A nanobody against a lipocalin-like protein from Salinimicrobium

Target, a lipocalin-like domain-containing protein: MKKYLLLLAAFGLFLFSSCSEDDDGGETENSIVATWQLTAVNPTIPGWDLSACDENPEITFSTNGSADWTLYDSENNCAAVSSTGDWVKNSDGTYTITIPDVGEFDGTVNFSGANKFTFNTSVQTFPVVLTFEK

Starting binder, a nanobody (VHH) of 119 residues: EVQLVESGGGLVQPGGSLRLSCAASGRTFFILAMGWFRQAPGQEREFVALIRFIYSITDYSDSAKGRFTISRDNAKNTVYLQMNSLKPEDTGVYFCAADTNNLLTFNYWGQGTQVTVSS

Co-folded model of the target and the binder:
């Protein structure tokens, strides 16, 4: 027996404000559009053990709004498992990342240079920081 | 997909105890919470207890508080429900559920285990 309580997410405007293709030498904006490895989850979530396989989970954000996730299943010889979701940069500057059968994660992106960012989100109301690196 | 297998149900007298187990397998990486629900004949399925995997935060229904304890084996994707001081009204099928979607909607379910409390 399944009960859905859908809160109205009435944000129907899909906004891409990242200019990852701009290589002008002026004020340079970093972009999440790339392939990134998930290198840290803080605090540790017991289902999300990054040390169980040699490969870190990966996510590729594309300009068309897709978010392609690859993880390595430690219970199946670290075989790659892939899933395709969506991402959007919201008008308030936050990001929403949606992965089918995993969830929807709202948060802020903070870059540490061009090759690293943190995603400050929440999991079931608790603050969680994900670290992504190229 | 996630698979959930419950065990530990049975017949017990009022005042007795049972310990239910739920083992998760398959694509368990994204399990964020697990819980127990129960259903008596002719009634809606009702919440009993949950444990959120971040900080191991537990929550209980009013009927379960003080009598039931949910716990998790930190090394495995297994949760337990220790049920003490059982009453005939605790009779029902107990379902394990898992949440992977960050909404506490519990999108995976086991087949259930029967608990019968009667003299």

The target site combined a hydrophobic stretch (Trp48, Trp69, Leu71), a strand running through Val102 and Phe105, and a segment from Ser122 to Phe126 beside Pro43 and Ile45. The binder's CDR1 loop lay mainly against the first, CDR3 reached the strand and Gln124, and CDR2 met Phe126 and its neighbours. All structures and outcomes here were computed, not measured.

Numbering is sequential along each chain, not by an antibody scheme. Each round mutated the best design so far and was judged against it. Mutated residues belong to the binder, and their contact partners to the target.

1. Ile57Lys + Asn102Trp altered CDR2 and CDR3. Ile57 had rested on the target's Phe126, while Asn102 had lain against Phe105 and hydrogen-bonded to the backbone of Ser122 and Gln124. The variant was predicted to be a severely compromised binder and was discarded. No reliable complex emerged. A bulky indole probably could not replace a small amide that bonds to backbone, although the lysine may also have contributed.

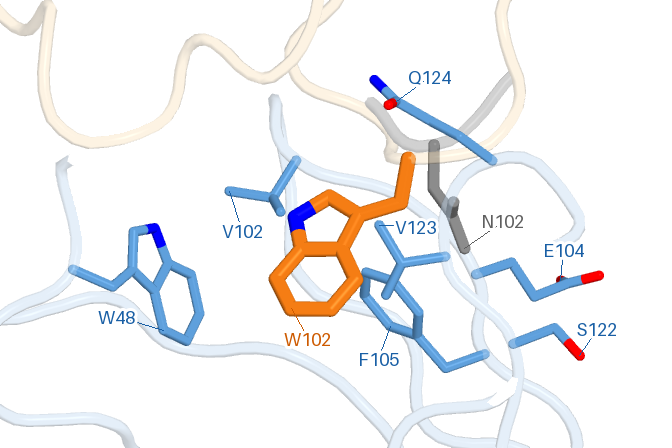
Asn102Trp beside target Phe105, Ser122 and Gln124, with the old side chain gray, the new one orange and target residues blue. Only one of the repeated predictions is pictured each time, with dashes for its possible hydrogen bonds; only those that persist from model to model count as bonds in the text.

2. Ile54Pro + Asn101Ser + Leu104Asp replaced an isoleucine touching the target's Pro43, Ile45 and Phe126, an asparagine bonded backbone to backbone with Val102, and a leucine against Gln124. By the predictions, this was a loss for binding, and the starting design stayed. The binding geometry was uncertain. Proline may have distorted CDR2, and aspartate put a charge where a hydrocarbon had packed.

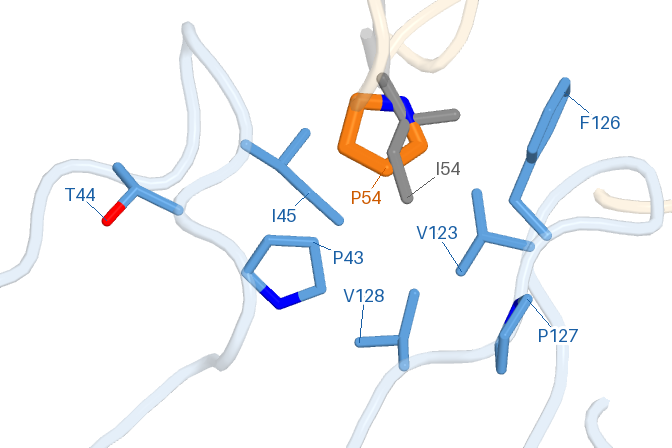
Ile54Pro among target Pro43, Ile45, Val123 and Phe126.

3. Arg52Tyr + Asp99Ser changed two partners of the target's Gln124: Arg52 had hydrogen-bonded to its backbone, and Asp99 had also bonded to that residue. Predicted affinity rose, and this became the best design so far. Tyr52 lay against Gln124 and Phe126, and Ser99 kept a hydrogen bond, although CDR3 lost bonds to target Asp101 and Val102. Aromatic packing and a neutral hydroxyl plausibly suited this partly buried surface better than two charges.

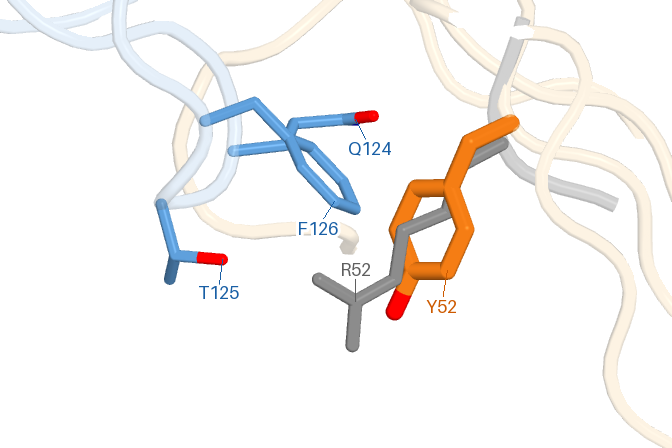
Arg52Tyr next to target Gln124, Thr125 and Phe126.

4. Thr100Leu + Asn101Thr lay in CDR3. Thr100 had only grazed the target's Asp101 and Val102, whereas Asn101 had packed against Val102 and bonded through its backbone to Gln124. The modelled complex seemed more loosely bound, and the pair was dropped. Leu100 remained peripheral, and Thr101 kept the backbone bond but no longer packed on Val102, perhaps because its branched side chain had less reach.

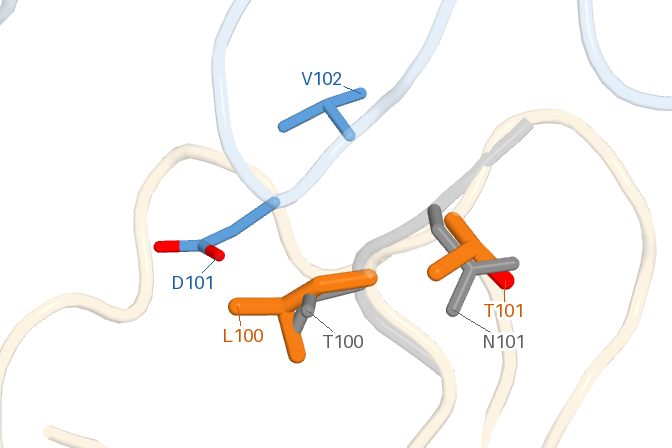
Thr100Leu + Asn101Thr near target Asp101 and Val102.

5. Phe29Trp + Phe53Ser + Ile57Ala spanned CDR1 and CDR2. Phe29 had touched the target's Gly47, Leu71 and Asp73, with a backbone bond to Trp48; Phe53 had met Pro46, and Ile57 had met Phe126. Predicted recognition was better, and all three were carried forward. Trp29 retained those contacts except Asp73, Ser53 merely brushed Ile45 and Pro46, and Ala57 still reached Phe126. The contacts did not explain the gain, though they suggested that bulk at 53 and 57 was dispensable.

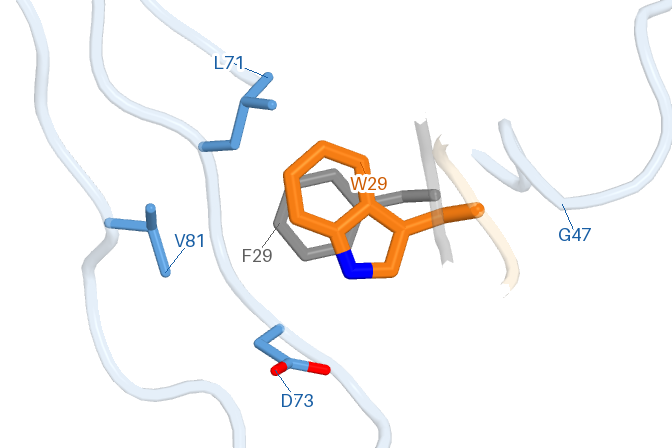
Phe29Trp with target Gly47, Leu71, Asp73 and Val81.

6. Leu32Arg + Ser53Tyr replaced a leucine seated on the target's Val123 and Gln124 and a serine at the fringe of Ile45 and Pro46. The variant behaved in the prediction as a much weaker binder and was not kept. Arg32 reached Trp48 as well, Tyr53 scarcely met Pro46, and the binder's Phe30 lost Trp69. Burying a charge among hydrophobic side chains probably cost more than the added contact returned.

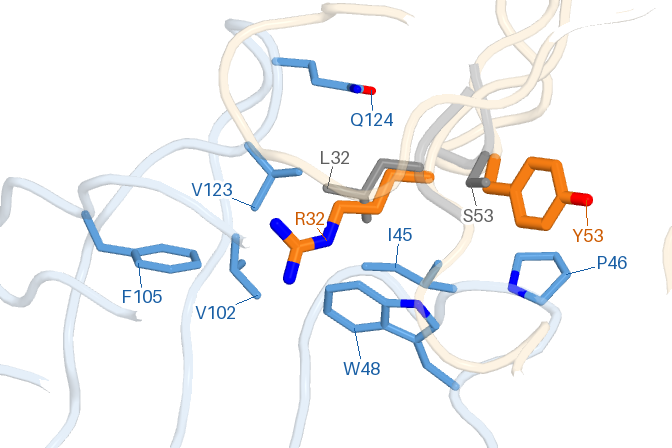
Leu32Arg + Ser53Tyr near target Pro46, Trp48, Val123 and Gln124.

7. Trp29Phe + Tyr52Arg + Phe106Tyr restored two starting residues and changed one with no lasting target contact. Trp29 had lain on the target's Gly47 and Leu71, and Tyr52 on Gln124 and Phe126. The computed result was a setback for binding, so none was adopted. Phe29 matched the tryptophan's contacts and Tyr106 found no steady partner, but Arg52 kept only Phe126. That pointed to a preference for tyrosine at 52, without isolating it.

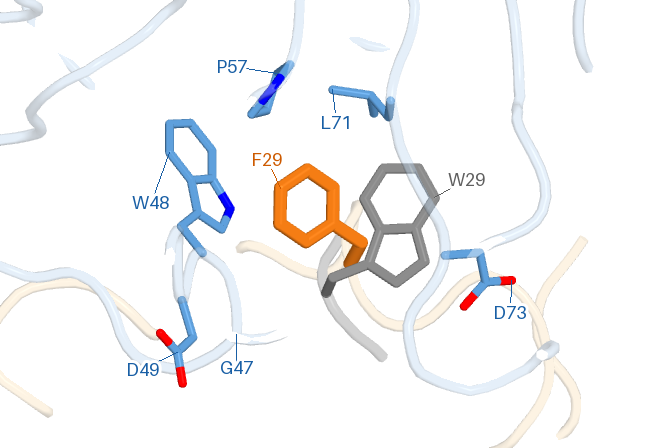
Trp29Phe beside target Gly47, Trp48 and Leu71.

8. Gly26His + Thr100Gln + Asn102Ile changed two marginal residues, near the target's Glu75 and Asp101 respectively, and a central one. Asn102 had hydrogen-bonded to the backbone of Val102, Glu104 and Gln124 and touched Phe105. Expected affinity fell sharply, and the set was rejected. The binder could not be placed with confidence. Isoleucine cannot form side-chain hydrogen bonds, which made it the likeliest cause.

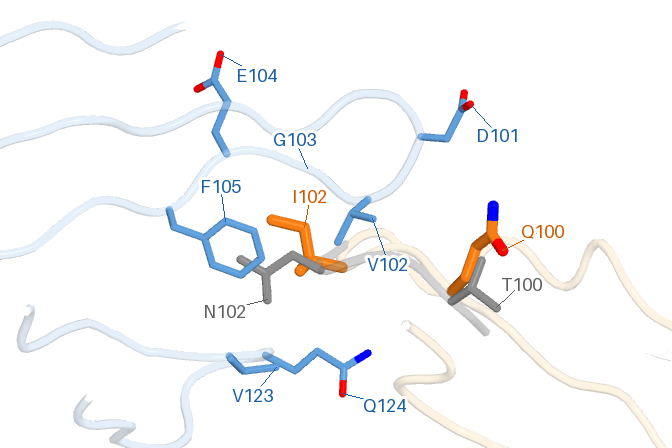
Thr100Gln + Asn102Ile along target Asp101 to Phe105 and Gln124.

9. Asn101Asp + Leu104Pro removed side chains that had packed on the target's Val102 and Gln124, respectively. The predicted complex seemed less tightly held, and the best design so far stood. The new aspartate kept its backbone bond to Gln124 but lost Val102, and Pro104 hardly reached Gln124. Besides the lost packing, a carboxylate may have been unwelcome near the target's own Asp101.

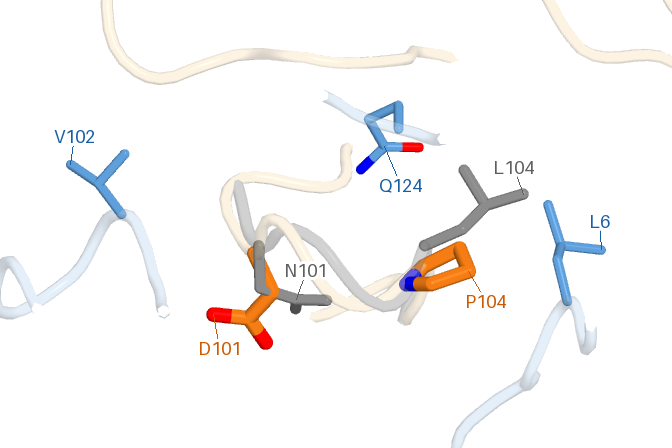
Asn101Asp + Leu104Pro with target Val102 and Gln124, the old binder superimposed on the new pose.

10. Thr28Val + Leu32Val lay in CDR1, where Thr28 had skimmed the target's Glu75 and Leu32 had rested on Val123 and Gln124. Recognition was predicted to be far poorer, and both were discarded. No dependable pose was found. Valine was plausibly too short to fill the space at 32, though an effect of Val28 on the loop could not be excluded.

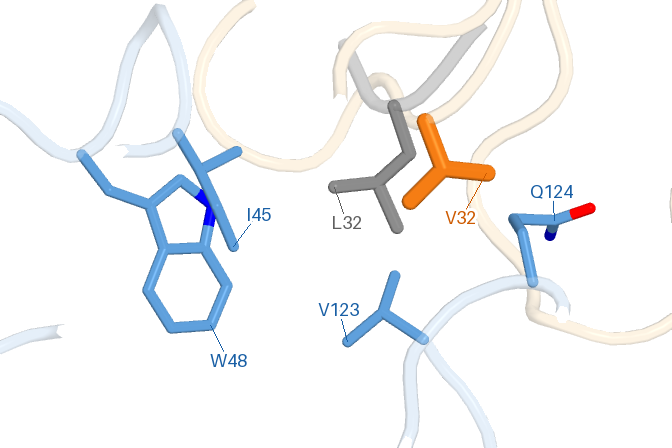
Leu32Val among target Ile45, Trp48, Val123 and Gln124.

11. Leu32Phe + Thr100Arg again changed the leucine on the target's Val123 and Gln124, along with the threonine bordering Asp101 and Val102. The variant was modelled as an improved binder and became the best design so far. Phe32 added Trp48 and Phe105 to the leucine's partners, and the binder's Phe30 gained Trp48 and Ile99. Arg100 stayed marginal, so better filling of an aromatic hollow was the more likely explanation, though the mutations came together.

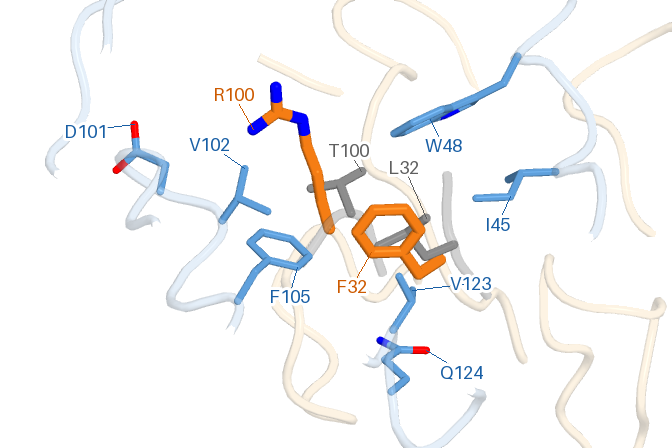
Leu32Phe + Thr100Arg with target Trp48, Asp101, Phe105 and Val123.

12. Ile54Leu + Asn102Thr replaced an isoleucine against the target's Ile45, Val123 and Phe126 and an asparagine bonded to the backbone of Val102, Glu104, Ser122 and Gln124. On the predictions, this was a heavy loss for binding, and it was set aside. Leu54 added Pro43 and Val128. Thr102 kept its main-chain bond to Val102 but lost Glu104 and Ser122, while binder residues 99 and 101 let go of Gln124. Extra packing apparently could not compensate for a broken polar network.

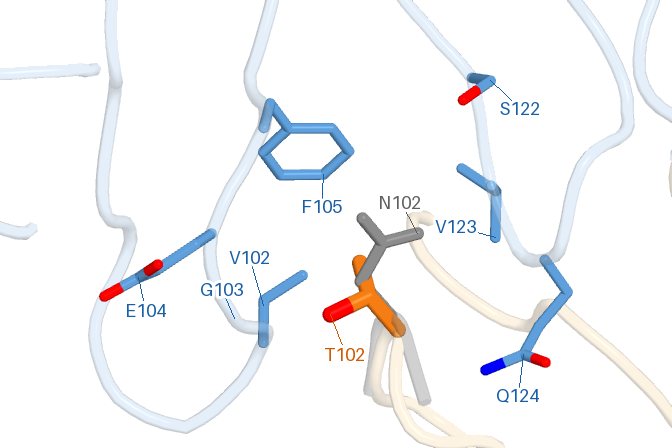
Asn102Thr between target Val102 to Phe105 and Ser122 to Gln124.

13. Ser99Leu + Asn102Gly + Leu103Ser changed three CDR3 residues that had all hydrogen-bonded to the target's Gln124, Leu103 through its backbone. Computed affinity dropped steeply, and nothing was retained. The model offered no trustworthy arrangement. Removing both the serine hydroxyl and the asparagine amide probably dismantled the network, and glycine may have loosened the loop.

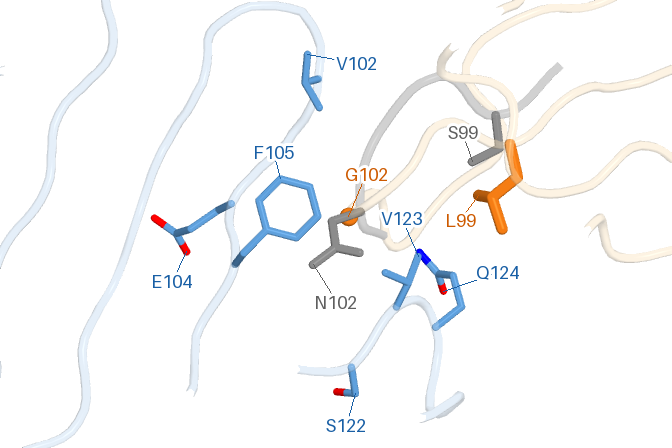
Ser99Leu + Asn102Gly near target Val102, Glu104, Ser122 and Gln124.

14. Phe30Asn + Tyr55Leu + Ser99Arg involved every CDR. Phe30 had nestled among the target's Trp48, Trp69, Leu71, Ile99 and Val102; Tyr55 had covered Pro43 and Phe126; Ser99 had bonded to Gln124. The complex was predicted to be much more loosely bound, and the variant was dropped. Its pose was unresolved. A polar amide seemed ill suited to the hydrophobic pocket, but any of the three could have contributed.

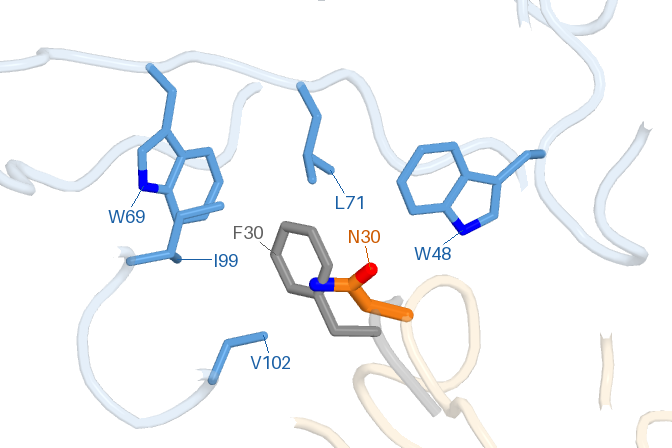
Phe30Asn among target Trp48, Trp69, Leu71, Ile99 and Val102, the variant superimposed on the earlier design's pose.

15. Ile54Val + Tyr55Trp + Asn101Lys changed residues packed, respectively, on the target's Ile45, Val123 and Phe126, on Pro43 and Phe126, and on Val102. Predicted recognition was essentially intact, but with no gain the earlier design stayed. Val54 added Val128, Trp55 held only Pro43, and Lys101 kept Val102 while bonding to the backbone of target Asp101. These positions appeared tolerant of such changes, though gains and losses may have cancelled.

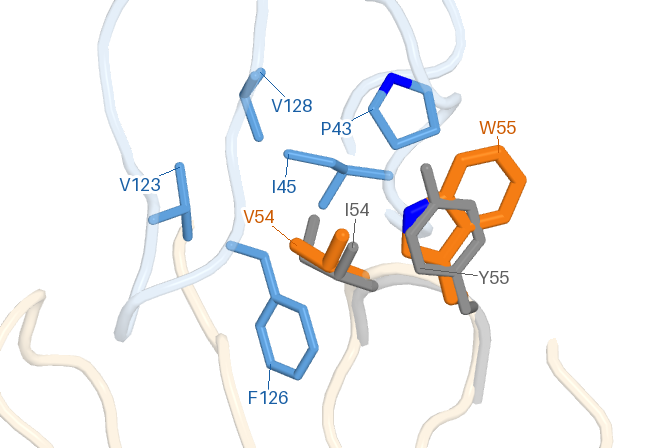
Ile54Val + Tyr55Trp against target Pro43, Ile45, Phe126 and Val128.

16. Phe30Ser + Ser53Phe took the ring from the pocket lined by the target's Trp48, Trp69 and Leu71 and restored one where serine had skirted Pro46. The variant was predicted to be a compromised binder and was not adopted. Ser30 touched only Val102, Phe53 met Pro46, and the binder's Asn102 lost Val102 and Phe105. Packing at the rim evidently did not make up for an emptied pocket.

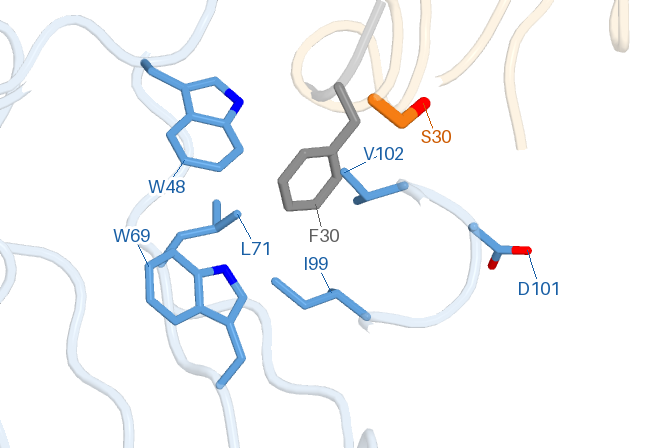
Phe30Ser with target Trp48, Trp69, Leu71, Ile99 and Val102.

17. Phe32Leu + Tyr52Phe trimmed a ring touching the target's Trp48, Phe105, Val123 and Gln124 and removed the hydroxyl from one against Gln124 and Phe126. The computed outcome was a loss for binding, so both were rejected. Phe52 kept the tyrosine's partners, but Leu32 lost Trp48 and Phe105. New contacts with target Tyr4 lay outside the main site. The result supported phenylalanine at 32, although the hydroxyl might also have mattered.

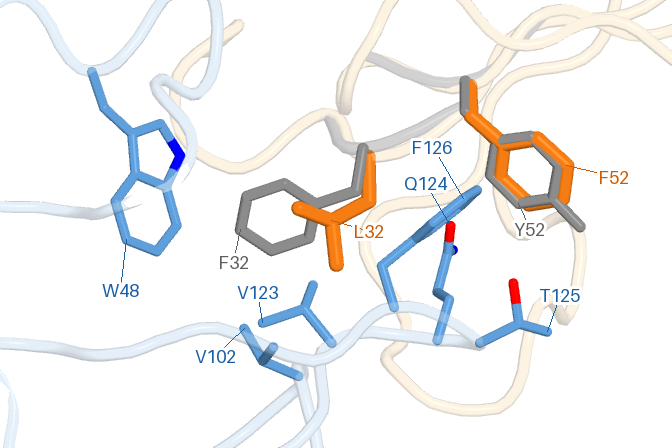
Phe32Leu + Tyr52Phe near target Trp48, Val123, Gln124 and Phe126, the old binder superimposed on the new pose.

18. Trp29Asn + Leu104Tyr replaced a tryptophan on the target's Leu71 and a leucine by then barely reaching Gln124. Predicted affinity fell greatly, and the pair was discarded. No convincing complex formed in the model. Losing aromatic cover over Leu71 was a plausible cause, though tyrosine might also have crowded CDR3.

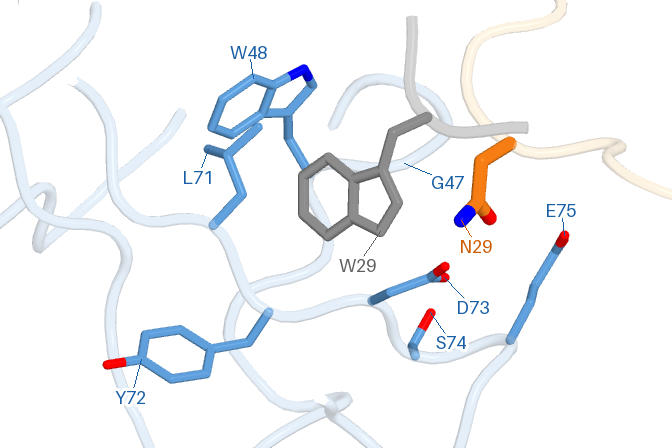
Trp29Asn near target Gly47, Trp48, Leu71 and Asp73.

The best design overall came from round 11 and carried Phe29Trp + Leu32Phe + Arg52Tyr + Phe53Ser + Ile57Ala + Asp99Ser + Thr100Arg. It was predicted to bind far better than the start, with a confidently modelled interface.

Final binder: EVQLVESGGGLVQPGGSLRLSCAASGRTWFIFAMGWFRQAPGQEREFVALIYSIYSATDYSDSAKGRFTISRDNAKNTVYLQMNSLKPEDTGVYFCAASRNNLLTFNYWGQGTQVTVSS

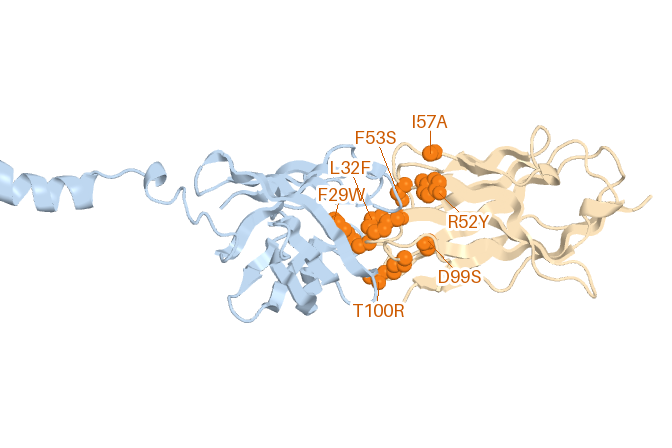
The final complex, with the target pale blue, the binder pale orange and side chains that differ from the start as orange spheres.

The predictions favored aromatic packing around a precise polar centre, although no mutation was tested alone. In the binder's CDR1, they favored Trp29 over target Leu71, Phe30 in the pocket of Trp48, Trp69 and Ile99, and Phe32 between Trp48, Phe105 and Val123. In CDR2, they favored Tyr52 against target Gln124 and Phe126, an aliphatic residue at 54, an aromatic one at 55, and small side chains at 53 and 57. In CDR3, they favored Ser99 bonded to target Gln124, a side chain at 101 able to pack on Val102, and above all Asn102 bridging two stretches of target backbone; every variant that replaced it fared far worse. The changes to avoid, by these predictions, were small polar residues at 29 or 30, a short or charged residue at 32, proline at 54 or 104, and any loss of the amide at 102.